Side-chain changes in a nanobody against the head closure knob

The surface of the head closure knob that this nanobody covers is a patch of strands flanked by a helix and loops. It mixes hydrophobic side chains with polar and positively charged ones. The structures and binding outcomes here are all computed predictions, with no affinity measurements behind them.

Target sequence: MRYDTLISFVKFRRGDYNAETGNYEKASPEKTVTHASVMNAGQETMRLLYGEIRQGALIVQIQGHFEQPFDRIEIAGKPYAVDQRRRLRTKETFIVSEVQ

Starting nanobody sequence: QVQLVESGGGSVQAGGSLRLSCAASGNTGFIEAYGWFRQAPGKEREGVAALDLDTGSTYYADSVKGRFTVSLDNAKNTVYLQMNSLKPEDTALYYCAAVVILSSDDLLDEKQYGYWGQGTQVTVSA

Here is the predicted structure of the unmutated complex.
């Protein structure tokens, strides 16, 4: 698991107004692809952090720090919410759970 | 998943030295600290030494300061405990432990360690 998983930091965007239709256009989310290491959160870790076992919880680690705003992390086409974010000296760690 | 395997335990006379090894495998890149703990017969398990991998800082119980040294070989994913000037009161089952998410500055507090080896016996005779 040496940062060989691709993940995306996803920023939601609102589309431009279309005066001809009176509606907003669909806009693609902005995605920034980053190499990461990913592991399942262990049962003891989940109890310490959440007070319970959560299915689908992952620990995501990147080298360096992600400095841009974002709304979700996407891994293998699935969206994840960030439940805890931890800045270390040379790395950043995100504890995430699958949305829905 | 992190697995830890200790080795290097044994019997030695007082004043002697031993080096314990702890080989880590699995998702070792997530480890934020290693700790050495020991449990003597009839006593509670206690923290002995720890290494914070982010800062490089080391921590020691007062009873072992100046005699024990914790270190890491990153290439081998192996943490060591060098034990010098051993005393009969150092006799214990020694455990290697690792934490993936540090929650406290007290690295000798076993409660934050989620991954443990099975232990290696150290016996120091008078």
């Amino acid at each position: 698991m040496r940062y060989d998983t691709l993940i995306s930091f996803v920023k939601f965007r609102r589309g431009d107004y279309n005066a001809e239709t009176g509606n907003y256009e669909k806009a693609s989310p902005e995605k920034t692809v980053t190499h990461a290491s990913v592991m399942n959160a262990g049962q003891e870790t989940m109890r310490l952090l959440y007070g319970e076992i959560r299915q689908g919880a992952l620990i995501v680690q990147i080298q360096g720090h992600f400095e841009q705003p974002f709304d979700r992390i996407e891994i293998a086409g699935k969206p994840y919410a960030v439940d805890q974010r931890r800045r270390l000296r040379t790395k950043e760690t995100f504890i995430v759970s699958e949305v829905q | 998943q992190v697995q830890l395997v200790e080795s290097g335990g044994g019997s030695v006379q007082a004043g002697g030295s031993l080096r314990l090894s702890c080989a880590a495998s699995g998702n070792t890149g997530f480890i934020e600290a290693y700790g050495w703990f020991r449990q003597a017969p009839g006593k509670e398990r206690e923290g002995v030494a720890a290494l914070d991998l982010d800062t490089g800082s080391t921590y020691y119980a007062d009873s072992v300061k100046g005699r024990f040294t914790v270190s890491l070989d990153n290439a081998k994913n192996t943490v060591y405990l060098q034990m010098n000037s051993l005393k009969p009161e150092d006799t214990a089952l020694y455990y290697c432990a690792a934490v993936v998410i540090l929650s406290s500055d007290d690295l000798l507090d076993e409660k934050q360690y989620g991954y443990w080896g099975q232990g290696t016996q150290v016996t120091v005779s008078a």

Numbering runs sequentially along each chain and follows no antibody scheme. At the start, the binder's CDR1 lies across the target's strands, CDR2 meets the loop carrying target Leu88 and Arg89, and CDR3 reaches between the strands and the helix. Every change is made in the binder and compared with the working design, meaning the best one so far.

Trial 1. Introducing Phe30→Tyr/Tyr113→Thr decreases predicted affinity. In CDR1, Phe30 rests on target Ser37, Val38, Met39, Ile59 and Gln61, while Tyr113 in CDR3 only grazes target Glu44. The variant has no reliable pose, so its contacts are unknown. An added hydroxyl may be hard to accommodate on this partly hydrophobic patch, but the pairing leaves the cause open. Neither change is kept.

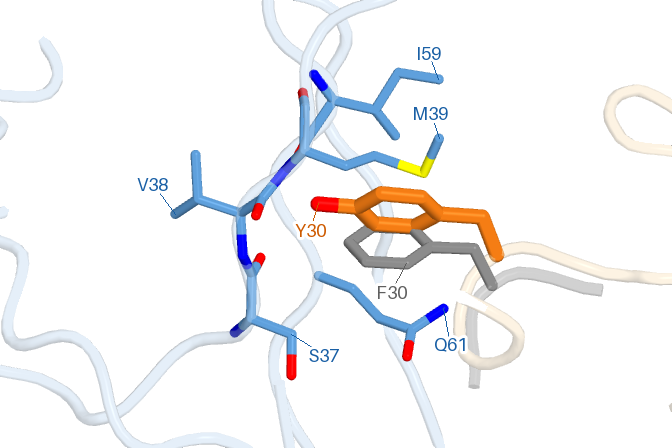
Phe30→Tyr overlaid on the earlier pose near target Met39, Ile59 and Gln61, with the old side chain gray, the new one orange and target residues blue. Each close-up shows one of several predicted models, with close polar atoms joined by dashes; some don't hold up in repeat predictions, and the text doesn't count them.

Trial 2. What Asn27→Trp does is sharply reduce predicted binding. Asn27 in CDR1 sits against target Met39, and with tryptophan the complex is no longer modelled with confidence. Although methionine often pairs well with aromatic rings, this position may depend on asparagine's compact, neutral amide. Asn27 stays.

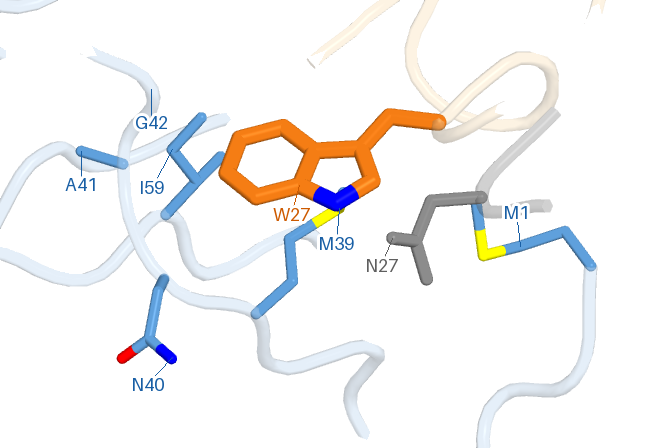
Asn27→Trp near target Met39, Asn40 and Ile59.

Trial 3. With Gly114→Tyr, the binder is predicted to grip the target much worse. This CDR3 glycine just brushes Glu44 on the target's helix, and the variant finds no dependable placement. A side chain here may crowd the helix or restrict a backbone shape that glycine allows. The change is dropped.

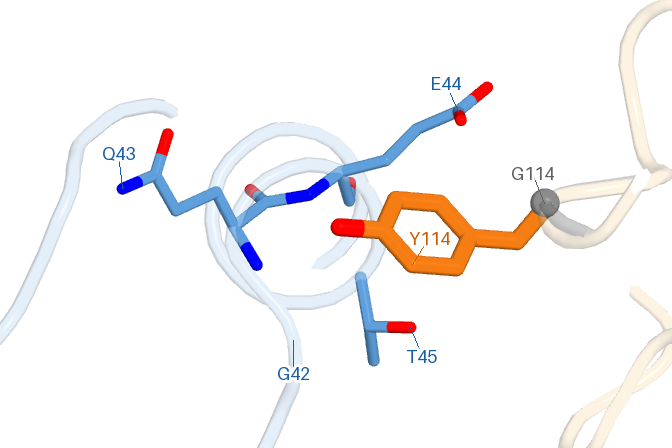
Gly114→Tyr overlaid on the earlier pose beside target Gln43, Glu44 and Thr45.

Trial 4. Variant Asn27→Asp/Val100→Phe/Gly114→Glu, modelled against the target, shows a large loss in affinity. Besides replacing Asn27 and Gly114, it enlarges CDR3 Val100, which lightly touches target Ile59 and Arg86. No trustworthy pose emerges. Possible costs include a charge beside target Met39, crowding at position 100 and repulsion from target Glu44, but these cannot be separated. The starting design stands.

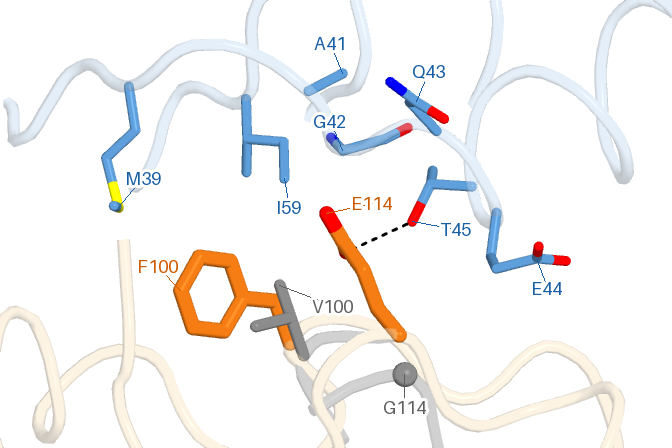
Gly114→Glu and Val100→Phe near target Met39, Glu44 and Ile59.

Trial 5. For variant Asp54→Ser, predicted affinity falls far below that of the working design. Asp54 in CDR2 leans on target Leu88 and hydrogen-bonds to the backbone of target Arg89. With serine, the binder's position becomes uncertain. The shorter, neutral side chain probably cannot reproduce the carboxylate's fit against this positively charged loop. Asp54 is retained.

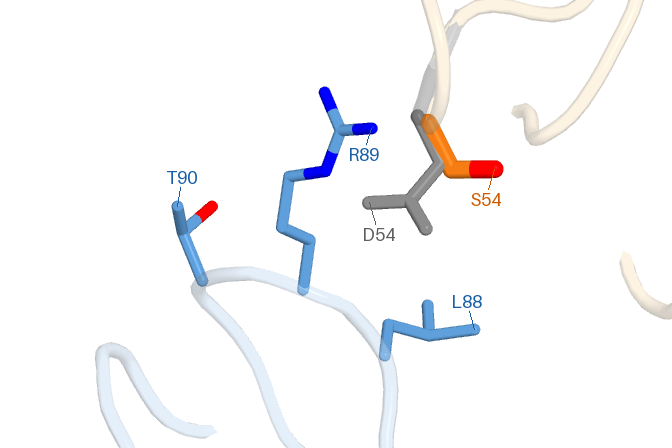
Asp54→Ser overlaid on the earlier pose at target Leu88 and Arg89.

Trial 6. Introducing Asn27→Leu/Phe30→Leu/Asp54→Glu greatly decreases predicted affinity. The original residues contact target Met39, the surrounding strand patch and the Arg89 loop, respectively, and the variant yields no convincing complex. Leucine lacks both asparagine's amide and phenylalanine's flat face, while glutamate carries aspartate's charge farther out. Any of these could matter, and none is kept.

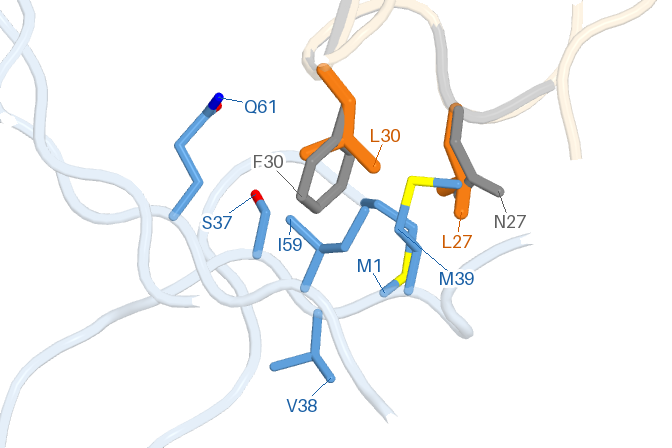
Phe30→Leu and Asn27→Leu overlaid on the earlier pose near target Met39, Ile59 and Gln61.

Trial 7. What Gly29→Asn/Ile101→Phe does is strongly boost predicted binding. Gly29 in CDR1 hydrogen-bonds to target Gln61 and Lys91 through its backbone. Asn29 preserves those bonds, adds side-chain hydrogen bonds to target Ser37 and Gln61, and rests against target Arg2. In CDR3, Ile101 contacts target Thr45, Leu49, Ile59, Arg86 and Ile95. Phe101 gives up Thr45 and Ile59 but reaches Gln84, Arg85 and Thr93. Nearby, binder Val100 settles onto target Ile59 and binder Leu102 onto target Arg86. The amide seems to suit its polar neighbours and the ring to cover the strands more broadly, though neither can be credited alone. This variant becomes the working design.

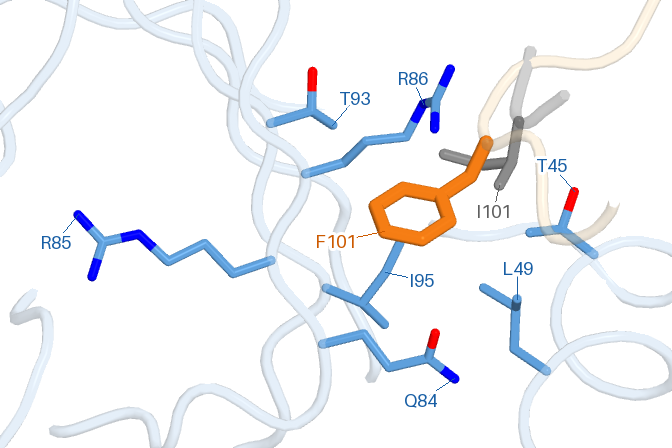
Ile101→Phe among target Leu49, Gln84, Arg85, Arg86, Thr93 and Ile95.

Trial 8. With Thr28→Glu/Phe30→Val, the binder's modelled grip is much weaker. In the working design, CDR1 Thr28 hydrogen-bonds to target Arg2. Glutamate could in principle form a salt bridge there, but the variant has no reliable pose in which to check. Valine may also be too small to cover the patch under Phe30. Both changes are discarded.

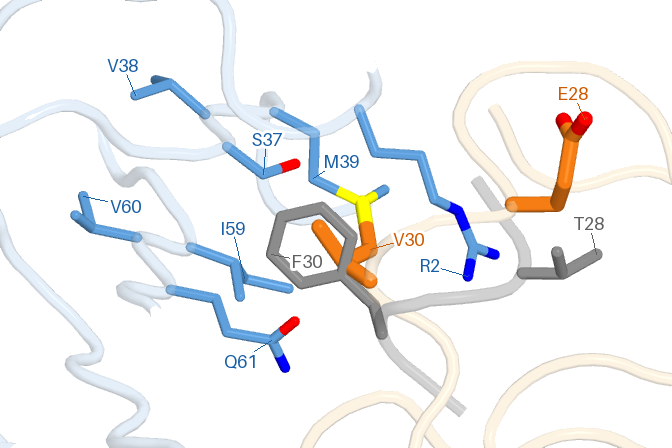
Phe30→Val and Thr28→Glu near target Arg2, Met39, Ile59 and Gln61.

Trial 9. Variant Asn29→Met/Phe30→Leu, assessed against the target, shows a large loss in predicted affinity. Methionine cannot replace the amide's hydrogen bonds to target Ser37 and Gln61, and leucine removes the neighbouring ring from target Met39 and Ile59. Either could explain why the binder no longer settles into a clear position. The working design is unchanged.

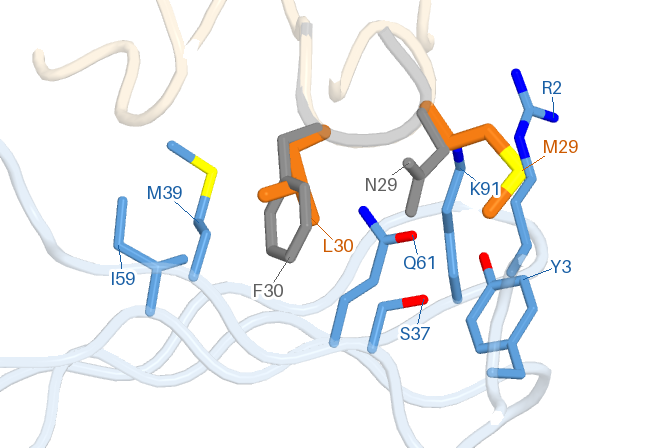
Phe30→Leu and Asn29→Met overlaid on the earlier pose near target Ser37, Met39 and Gln61.

Trial 10. For variant Phe30→Leu/Thr55→Val/Lys111→Ile, computed affinity drops steeply relative to the working design. Thr55 in CDR2 only skims target Arg89, and Lys111 in CDR3 only skims target Leu48. The new pose is uncertain. Phe30 has the most extensive contacts and is the natural suspect, although making the other positions hydrophobic could also contribute. Nothing is carried forward.

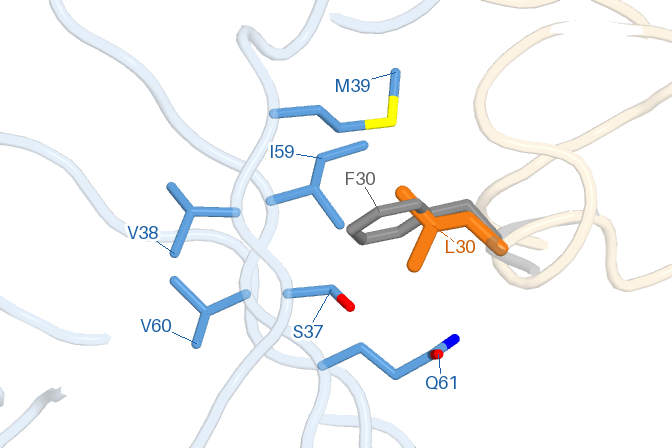
Phe30→Leu overlaid on the earlier pose against target Ser37, Met39, Ile59 and Gln61.

Trial 11. Introducing Thr55→Ser/Phe101→Thr sharply decreases predicted affinity. Serine trims a methyl group from a marginal contact with target Arg89. Threonine removes the ring lying on target Leu49, Ile95 and the stretch from Gln84 to Arg86, and no credible pose remains. Putting a small polar residue in that broad site is the likelier cause, though it is not tested alone. Thr55 and Phe101 stay.

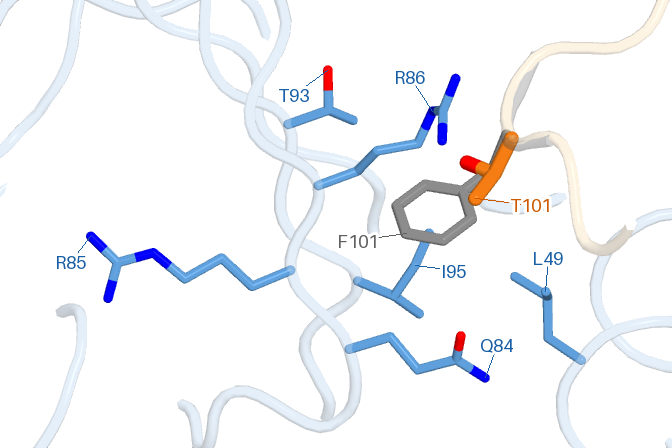
Phe101→Thr overlaid on the earlier pose near target Leu49, Arg86 and Ile95.

Trial 12. What Leu102→Lys does is reduce predicted binding. Leu102 in CDR3 packs against target Arg86, whereas Lys102 keeps only a backbone hydrogen bond to it. An uncharged hydrocarbon side chain can lie along arginine's stem, while lysine probably pays for bringing like charges together. The change is not kept.

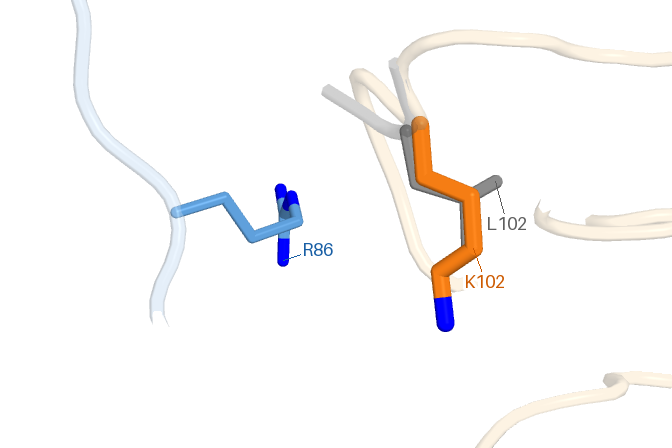
Leu102→Lys beside target Arg86.

Trial 13. With Leu107→Tyr, the binder is predicted to grip the target better. Neither residue at this CDR3 position makes lasting contact with the target, so the contacts do not explain the gain. An effect on the loop's own shape is possible. Tyr107 joins the working design.

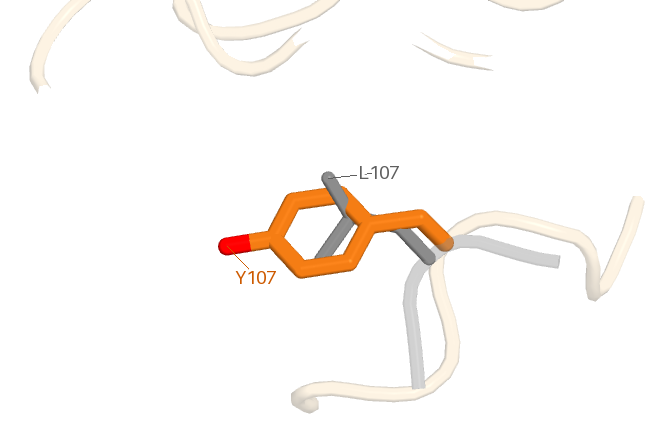
Leu107→Tyr, with no target residue close enough to be drawn.

Trial 14. Variant Leu102→Val, modelled against the target, shows essentially no change in affinity. In the current working design, Leu102 makes only glancing contact with target Arg86. Val102 packs against it, and binder Glu32 gains a hydrogen bond to target Thr93, yet these bring no clear benefit. The position appears to accept either aliphatic side chain. Leu102 remains.

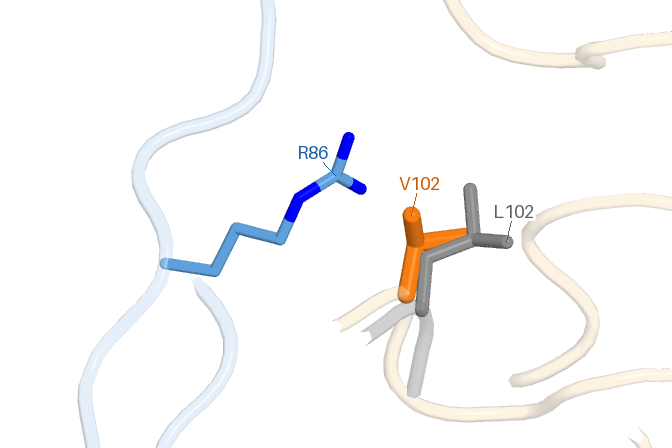
Leu102→Val beside target Arg86.

Trial 15. For variant Asn29→Arg, predicted affinity is far lower than the working design's. Asn29 fits among target Arg2, Ser37, Gln61 and Lys91, and the arginine variant cannot be placed with confidence. Like methionine, arginine is probably too long to reproduce the amide's close hydrogen bonds, and it also brings positive charge toward Arg2 and Lys91. Asn29 stays.

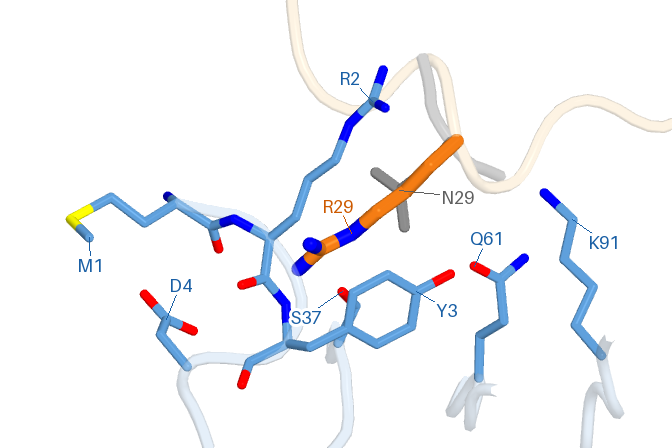
Asn29→Arg overlaid on the earlier pose among target Arg2, Ser37, Gln61 and Lys91.

Trial 16. Introducing Leu53→Glu/Val100→Thr/Ser103→Leu increases predicted affinity. In CDR2, Leu53 has no persistent target contact, while Glu53 just reaches target Lys91. In CDR3, Thr100 rests on target Met39, whereas Val100 lay on Ile59. Ser103 only grazes target Leu49, but Leu103 packs against Thr45, Leu48 and Leu49 on the helix, as well as Gln84. Binder Phe101 trades target Leu49 for Ile59 and Phe94, and binder Glu32 loses its packing on target Leu88. Covering the helix's hydrophobic face is a plausible source of the gain, but no change is isolated. All three are kept.

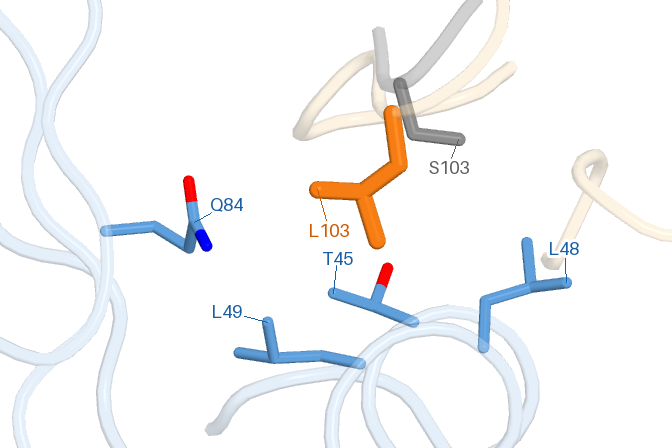
Ser103→Leu against target Thr45, Leu48, Leu49 and Gln84.

The best design overall comes from trial 16 and carries Gly29→Asn/Leu53→Glu/Val100→Thr/Ile101→Phe/Ser103→Leu/Leu107→Tyr. Its interface is modelled with confidence, and it is predicted to bind far better than the starting design.

Final nanobody sequence: QVQLVESGGGSVQAGGSLRLSCAASGNTNFIEAYGWFRQAPGKEREGVAALDEDTGSTYYADSVKGRFTVSLDNAKNTVYLQMNSLKPEDTALYYCAAVTFLLSDDYLDEKQYGYWGQGTQVTVSA

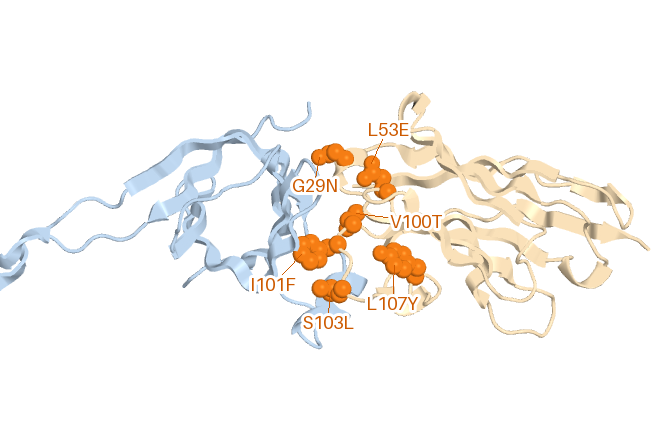
The whole final complex, with the target pale blue, the binder pale orange and side chains that differ from the start as orange spheres.

On this target, the predictions favor hydrophobic cover of the strands and helix, bordered by short polar side chains. Binder Phe30 covers the patch around target Met39 and Ile59, Phe101 spans target Gln84 to Arg86 and Thr93 to Ile95, and Leu103 covers the helix at Leu48 and Leu49. Binder position 102 takes leucine or valine beside target Arg86, which also forms a salt bridge with binder Glu32. Around these, the favored binder residues are Asn27 against target Met39, Thr28 bonding to Arg2, Asn29 bonding to Arg2, Ser37 and Gln61, and Asp54 at the Arg89 loop. Tyr107 helps without lasting target contact.

The predictions argue most directly against positive charge at binder positions 29 and 102, bulky rings at 27 and 114, and serine at 54. They also favor keeping phenylalanine at 30 and 101, although those residues are only ever replaced alongside other changes.